# Reshaping an antibody against a Medicago kinase

The antibody covered a surface of strands and loops on a putative non-specific serine/threonine protein kinase from Medicago truncatula. This surface offered asparagine-rich loops, a lysine among small residues and tyrosines, and a hydrophobic patch.

Target sequence: MFDSPTHDLRGTVSPNLGNLSFLVILDLKNNSFGGQLPTELCSLCRLKVLDFSYNEFVGGIPNALGDLSQLQYLYLGANNFSGFLPQSIGNLRRLKVLKIGNNKLSRLIPQTISNMSSLEYLGLPFNYFSGGK

Starting Fv: VH: QVQLQESGPGLVKPSETLSLTCSVSGGSISRRSWTWIRQPPGKGLEWVGYIAVFDRTNYNPSLKSRITISVAPSKNHFSLELTSMTAADTAVYYCARSQDFDNLRLDYWGQGTLVTVSS VL: DIVMTQSPVSLPVTPGEPASISCNSSQSLSISKKFIQLDWYLQKPGQSPKLMIYLASKRAFGVPDRFSGSGSGTDFTLKISRVEAEDVGVYYCMQSLQFPLTFGPGTRVDIK

The two are predicted to dock like this:
Amino acid sequence: MFDSPTHDLRGTVSPNLGNLSFLVILDLKNNSFGGQLPTELCSLCRLKVLDFSYNEFVGGIPNALGDLSQLQYLYLGANNFSGFLPQSIGNLRRLKVLKIGNNKLSRLIPQTISNMSSLEYLGLPFNYFSGGK
Amino acid sequence: QVQLQESGPGLVKPSETLSLTCSVSGGSISRRSWTWIRQPPGKGLEWVGYIAVFDRTNYNPSLKSRITISVAPSKNHFSLELTSMTAADTAVYYCARSQDFDNLRLDYWGQGTLVTVSS
Amino acid sequence: DIVMTQSPVSLPVTPGEPASISCNSSQSLSISKKFIQLDWYLQKPGQSPKLMIYLASKRAFGVPDRFSGSGSGTDFTLKISRVEAEDVGVYYCMQSLQFPLTFGPGTRVDIK
């Protein structure tokens, strides 16, 4: 378990965190981390909780995030993520909570969200998603 | 039971700064997000802005950065400052509670306070 | 900004009869079939607004079951199955999908 919530930490998240293959919980909420999510985190195949909310992250949400098949709780809200929510989010069949609101995400919301039958909470508001009809 | 109460001057001179405070009782200010709404007399509702945990804010761009919303956790208050007041800013001002940064359902409202900008 | 419109502007009703209020948004408020970012508020005369319906169709705590909400995408409806005198006031829809939060212009419900 790696847990550093509510500390005023700064900098970027090291790709080397992806080497901690036994991690179940990764919680870095409420810090001042910036930069992009390292795609190496998507190799943490045992991860059940990922909480990076309330930071200063930028860039896109990696397509490979959908590889975290054990993930139950995903918190990326209150950052500066941009780009689009990838279709692969629908691969997270065990996901109970998705909170990625209050970012700069755009384009259409993926229809693959309808595949997420375990989902109990979906927090996407306060982005720039297109409102197609 | 959560209760919200607005306080501040009812009369403000043109070009001056409005300062309003919302007192929160029956719950902690530190765990929720907090919103200001206004309603000009006889007109509809306009969202002014909000503040979430860890001082994350978002403001209505139509007010052109005249807004500052802040929290005083030790007093269990949050506040609104609105600079450069004009007659167009005459309204009833409401404070309201929402749940989180991504859930702005306004479940508790103050009773409102009328602010008039004198000519 | 997401523009919200409502119809009718004013709705005189006879007590005991149904009422229906429409709200339209300039873009879809549906994240999914379950997650629709549209709320309804009632402002009774001389009072602050009160949350009535959230997620387009769910009644807030203490709201009588004669109130129901429906709709998805850009078109939404609030229905009162049998209007009572206490239901008089202005009904506002509000979108909570994007900043800034925006309200419809309101529908006034009055007793004839």
């Amino acid at each position: 378990m790696f847990d550093s919530p509510t500390h005023d930490l700064r900098g970027t998240v090291s790709p080397n965190l992806g080497n901690l293959s036994f991690l179940v919980i990764l919680d870095l909420k409420n810090n001042s981390f910036g930069g992009q999510l390292p795609t190496e985190l998507c190799s943490l195949c045992r991860l059940k909780v990922l909480d990076f909310s309330y930071n200063e992250f930028v860039g896109g949400i990696p397509n490979a995030l959908g590889d975290l098949s054990q993930l139950q709780y995903l918190y990326l809200g209150a950052n500066n993520f941009s780009g689009f929510l990838p279709q692969s989010i629908g691969n997270l069949r065990r996901l109970k909570v998705l909170k990625i609101g209050n970012n700069k995400l755009s384009r259409l919301i993926p229809q693959t969200i309808s595949n997420m039958s375990s989902l109990e909470y979906l927090g996407l508001p306060f982005n720039y998603f297109s409102g197609g009809k | 039971q959560v209760q919200l109460q607005e306080s501040g001057p009812g009369l403000v001179k043109p070009s001056e700064t409005l300062s309003l405070t919302c007192s929160v009782s029956g719950g902690s200010i530190s765990r929720r997000s907090w919103t200001w709404i206004r309603q000009p007399p006889g007109k509809g509702l306009e969202w002014v802005g909000y503040i979430a945990v860890f001082d994350r804010t978002n403001y209505n761009p139509s007010l052109k950065s005249r807004i500052t919303i802040s929290v005083a956790p030790s007093k269990n208050h949050f506040s609104l400052e609105l600079t450069s007041m004009t007659a167009a800013d005459t309204a009833v001002y409401y404070c309201a509670r929402s749940q989180d940064f991504d859930n702005l359902r306004l479940d508790y409202w103050g009773q409102g306070t009328l602010v008039t900008v004198s000519s | 900004d997401i523009v919200m419109t409502q119809s009718p502007v004013s709705l005189p009703v006879t007590p005991g009869e149904p009422a229906s209020i429409s709200c339209n948004s300039s873009q879809s408020l549906s994240i999914s079939k379950k997650f629709i970012q549209l709320d309804w508020y009632l402002q009774k005369p001389g009072q602050s607004p009160k949350l009535m319906i959230y997620l387009a169709s769910k009644r807030a705590f203490g709201v009588p079951d004669r109130f129901s909400g429906s709709g998805s995408g850009t078109d939404f409806t609030l229905k009162i199955s049998r209007v009572e005198a206490e239901d008089v006031g202005v009904y506002y829809c509000m979108q909570s999908l994007q900043f800034p939060l925006t309200f419809g212009p309101g529908t006034r419900v009055d007793i004839k």

All structures and effects on binding were computed rather than measured. Numbering ran sequentially along each chain, without an antibody numbering scheme. Binder residues carry the label VH or VL below, and unlabelled residues belong to the target.

## Round 1: VH 102 and VL 35

Mutating D to Y at VH position 102 and F to L at VL position 35 was expected to hurt greatly. VH D102, in CDR-H3, had formed a salt bridge with K99 and a hydrogen bond to Y121, while VL F35, in CDR-L1, had rested against Y121 and L122. The variant could not be placed reliably on the target. Losing the charge, the aromatic ring or both may have mattered, and the starting design was retained.

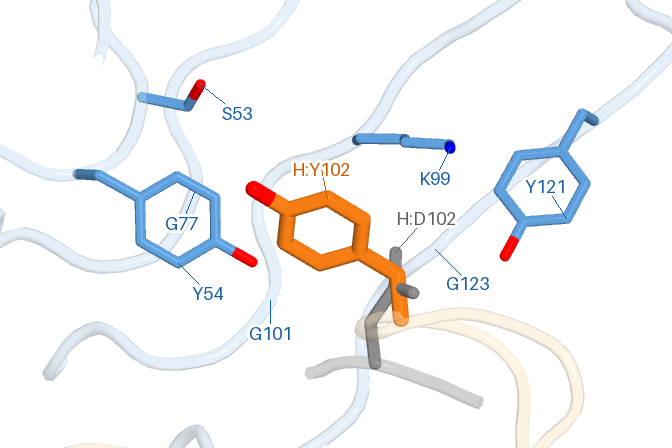
D to Y at VH position 102, with the old side chain gray, the new one orange and target residues, including K99 and Y121, blue. Throughout, dashed lines are the polar contacts of just the one model drawn; the text goes by what most predictions agree on, which may be fewer bonds.

## Round 2: VH 56 and 102

R to K at VH position 56, together with D to N at VH position 102, was expected to hurt. VH R56, in CDR-H2, had hydrogen-bonded to the backbone of A78, N79 and N102, a network that lysine is less equipped to make. Asparagine, meanwhile, lacks the charge to pair with K99. No dependable model of the complex emerged to test either explanation, and both mutations were dropped.

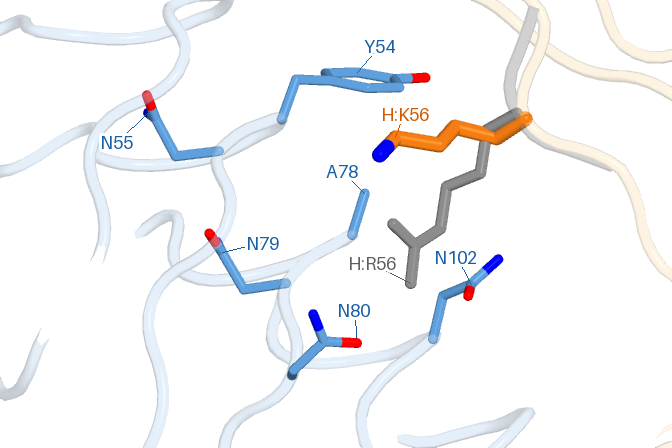
R to K at VH position 56, overlaid on the earlier pose near A78, N79 and N102.

## Round 3: VH 101 and VL 99

F to Y at VH position 101 and F to S at VL position 99 were expected to help greatly. In CDR-H3, VH Y101 kept the old ring's packing against Y54, G77, A78, K99 and G101, though not N102. In CDR-L3, serine gave up steady contact with F126.

The antibody shifted, bringing VH Y50 against F126 and VH L104 against P125. Removing a bulky VL ring may have allowed this, but neither mutation was tested alone. The pair became part of the best design so far.

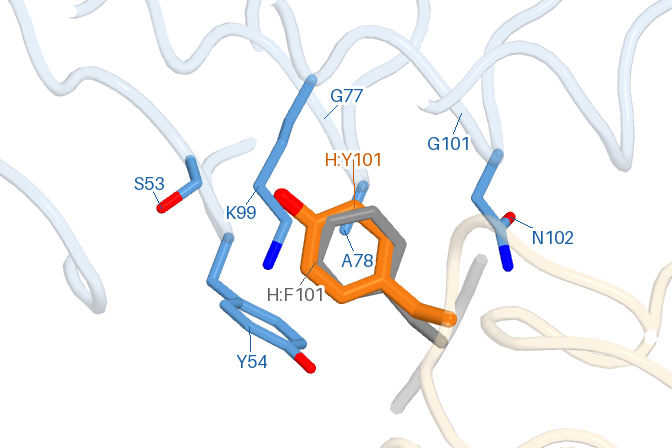
F to Y at VH position 101, among Y54, G77, A78 and K99.

## Round 4: VH 53

V to L at VH position 53 was expected to make little difference. This CDR-H2 side chain exchanged contact with N102 for contact with Y54, which VH R56 also reached. The trade appeared roughly even, and valine stayed.

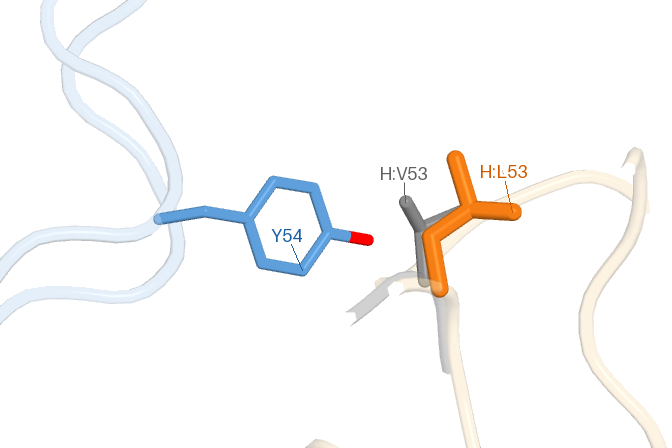
V to L at VH position 53 beside Y54, with the old binder overlaid on the new pose.

## Round 5: VL 32

Changing S to T at VL position 32 was expected to help. The CDR-L1 serine had only grazed S114, whereas threonine packed against I113 in the same helical stretch. Its extra methyl group probably suited that hydrophobic neighbour, and the mutation was carried forward.

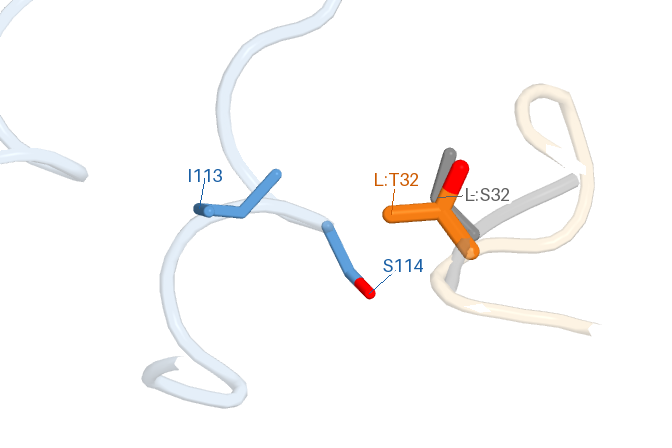
S to T at VL position 32, next to I113 and S114.

## Round 6: VH 56 and 102

Combining R to Y at VH position 56 with D to Y at VH position 102 was expected to hurt badly. The arginine had hydrogen-bonded to N79, N80 and N102, and the aspartate had paired with K99 while fitting against G101, Y121 and G123. Large neutral rings plausibly disrupted these polar sites, although the variant's placement was too uncertain to show how. The best design so far stood.

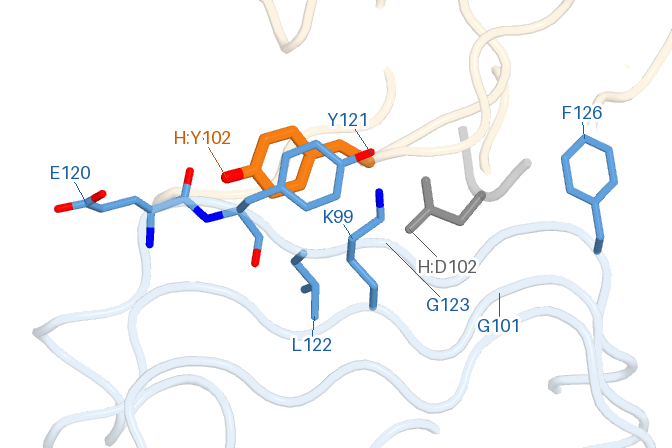
D to Y at VH position 102, overlaid on the earlier pose near K99, G101 and Y121.

## Round 7: VH 53 and 54

V to L at VH position 53, this time with F to K at VH position 54, was expected to help. The phenylalanine had lain against A78 and N79. As the antibody repositioned, lysine formed a salt bridge with D8 and hydrogen bonds to S32 and the N31 backbone. Both new side chains packed against N30 and Y54, which VH R31 stopped contacting.

Because leucine alone had been neutral in an earlier background, the lysine's polar contacts were the likelier source of the gain. Both mutations were kept.

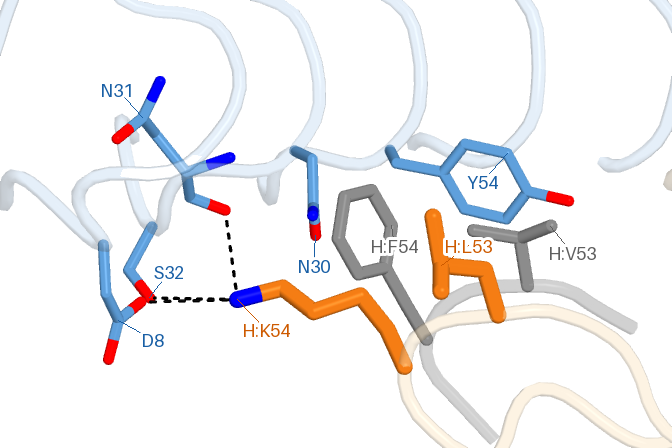
F to K at VH position 54 and V to L at VH position 53 near D8, N30 and Y54, with the old binder overlaid on the new pose.

## Round 8: VL 31 and 96

I to D at VL position 31 and S to A at VL position 96 were expected to hurt. VL I31 had nestled against I109, L122 and L124, but aspartate merely brushed I109. Either residue at VL position 96 hardly reached P125. A charge facing the hydrophobic patch seemed the more probable cause, though it was not tested separately, and the pair was discarded.

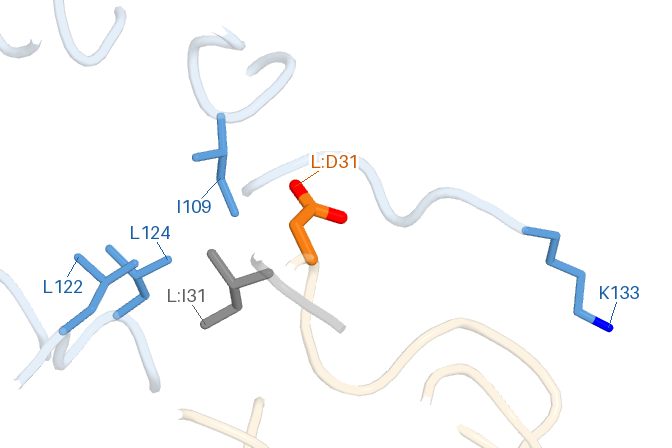
I to D at VL position 31, with I109, L122 and L124.

## Round 9: VH 102

On its own, D to N at VH position 102 was expected to hurt. Asparagine found a hydrogen bond to the G101 backbone but lost the salt bridge with K99 and the hydrogen bond to Y121. Since the two side chains are nearly the same size, the result pointed to a need for negative charge. Aspartate remained.

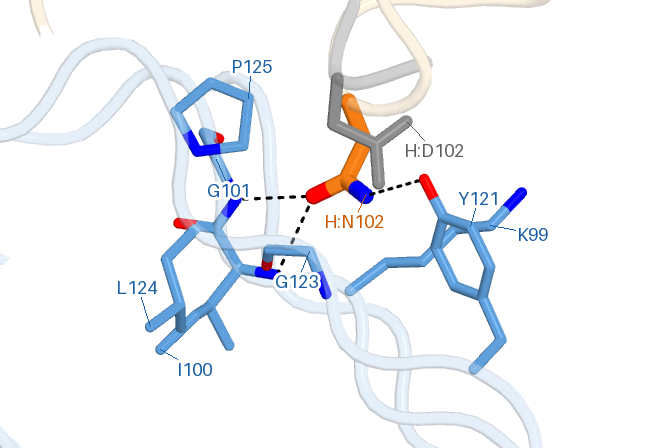
D to N at VH position 102, beside K99, G101 and Y121.

## Round 10: VL 97

The mutation of L to W at VL position 97 was expected to hurt. Leucine had scarcely met P125, while tryptophan spread from CDR-L3 across I109, L124, P125 and F129 and made a main-chain hydrogen bond with F126. Elsewhere, VH D102 lost packing against K99 and P125, and VH K54 lost its bond to the N31 backbone. Those losses may have outweighed the local gain, and leucine was retained.

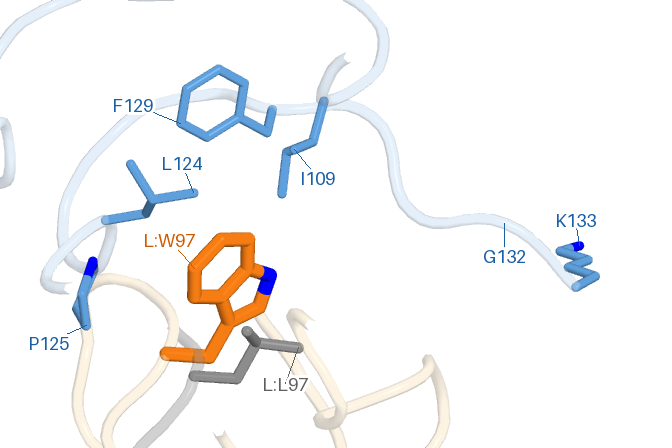
L to W at VL position 97, with I109, L124, P125 and F129.

## Round 11: VH 102 and VL 99

D to Q at VH position 102, paired with S to Y at VL position 99, was expected to hurt severely. Glutamine bonded to the backbone of I100 and G101, giving up the K99 salt bridge and the Y121 hydrogen bond. VL Y99 lay against F126, as the serine by then also did. The lost charge fitted round 9, but the added ring could have contributed, and neither mutation was kept.

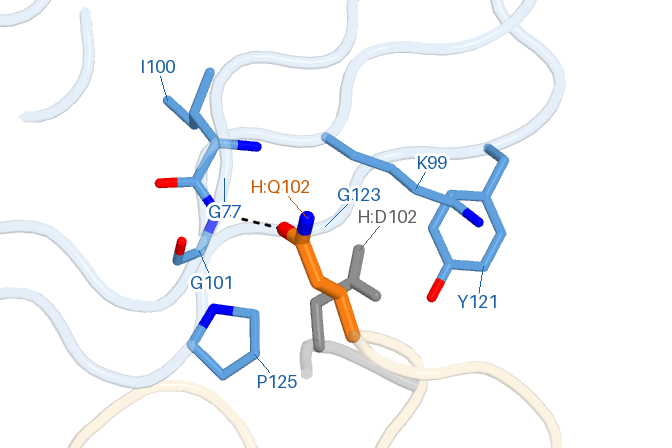
D to Q at VH position 102, near K99, I100, G101 and Y121.

## Round 12: VL 35

F to Y at VL position 35 was expected to hurt. Phenylalanine had packed along L119 through L122, and tyrosine added hydrogen bonds to the backbone of L119, E120 and Y121. However, packing was lost between VL I31 and I109, VH D102 and Y121, and VH L104 and P125. Accommodating the hydroxyl perhaps unsettled the surrounding fit, and the best design so far was unchanged.

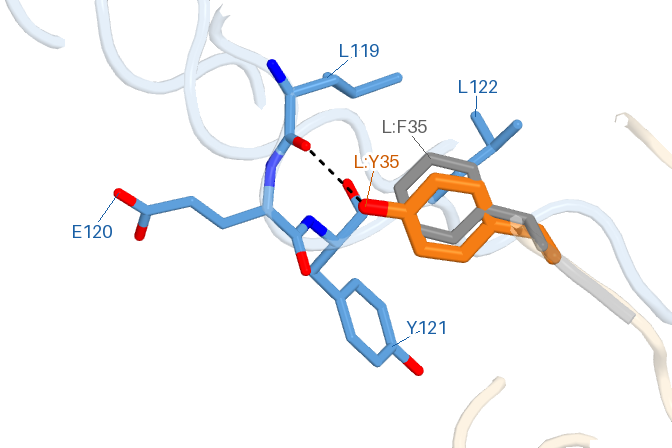
F to Y at VL position 35, along L119, E120, Y121 and L122.

## Round 13: VH 50 and 52

Together, Y to R at VH position 50 and A to T at VH position 52 were expected to help. In CDR-H2, arginine preserved packing against F126 without tyrosine's hydrogen bond to N102. Threonine added a hydrogen bond to Y54, while VH D100 lost its own, and VH D102 gained one to the G101 backbone. These exchanges did not single out a cause, and both mutations were adopted.

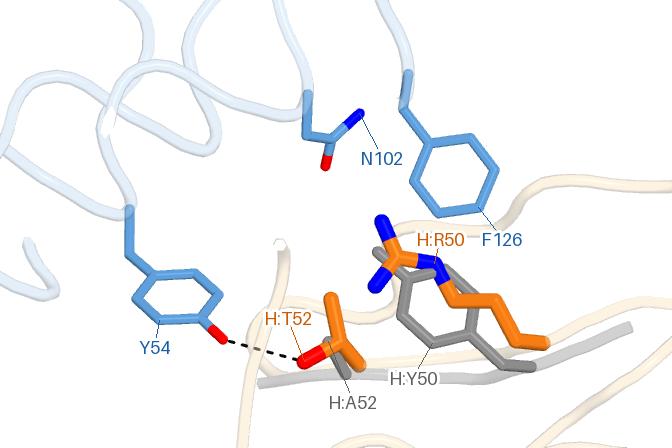
Y to R at VH position 50 and A to T at VH position 52, with Y54, N102 and F126.

## Round 14: VH 54 and 101

K to L at VH position 54 and Y to Q at VH position 101 were expected to hurt. Leucine still touched N30 and Y54 but could not pair with D8. Glutamine hydrogen-bonded to Y54 in place of the ring's broad packing from S53 to G101. Either loss could have explained the decline, and the pair was set aside.

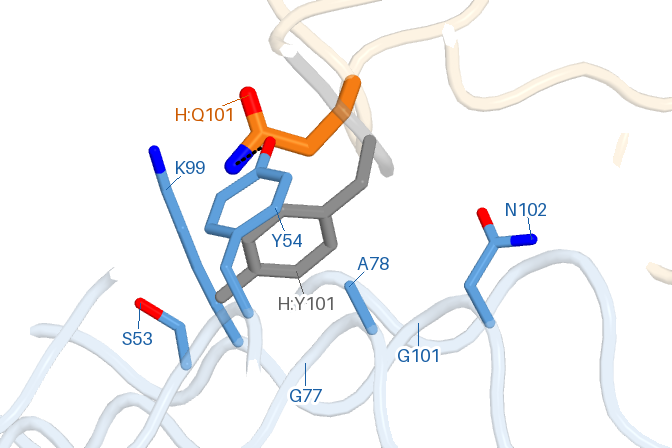
Y to Q at VH position 101, among S53, Y54, G77, A78 and K99.

## The resulting design

The best design overall came from round 13 and was predicted to bind far better than the start. Its new residues were VH R50, VH T52, VH L53, VH K54, VH Y101, VL T32 and VL S99.

Final Fv: VH: QVQLQESGPGLVKPSETLSLTCSVSGGSISRRSWTWIRQPPGKGLEWVGRITLKDRTNYNPSLKSRITISVAPSKNHFSLELTSMTAADTAVYYCARSQDYDNLRLDYWGQGTLVTVSS VL: DIVMTQSPVSLPVTPGEPASISCNSSQSLSITKKFIQLDWYLQKPGQSPKLMIYLASKRAFGVPDRFSGSGSGTDFTLKISRVEAEDVGVYYCMQSLQSPLTFGPGTRVDIK

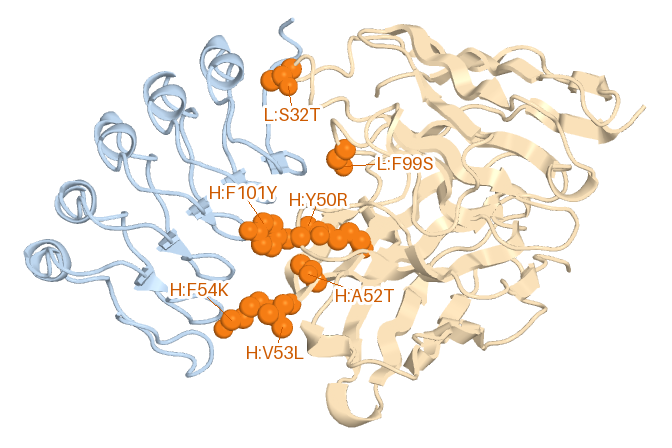
The final complex, with the target pale blue, the binder pale orange and the mutated side chains as orange spheres.

## What the target wanted

The predictions most consistently favored aspartate at VH position 102, facing K99 and Y121. Every variant that replaced it fared worse, including asparagine alone. Beside it, the preferred designs held an aromatic ring at VH position 101 over Y54, G77 and A78.

In CDR-H2, they had lysine at position 54 for D8, threonine at 52 and leucine at 53 for Y54, arginine at 56 for the asparagine-rich loops, and arginine at 50 against F126. These preferences, like those for VH Y101 and a small residue at VL position 99, rested on paired mutations.

On the VL side, the predictions favored nonpolar contact: isoleucine at position 31 against I109, L122 and L124, threonine at 32 against I113, and phenylalanine at 35 along Y121 and L122. They argued against a hydroxyl on that ring, tryptophan at VL position 97 and, less directly, a negative charge at VL position 31. Extra local contacts seemed a poor bargain when they loosened the fit around VH D102.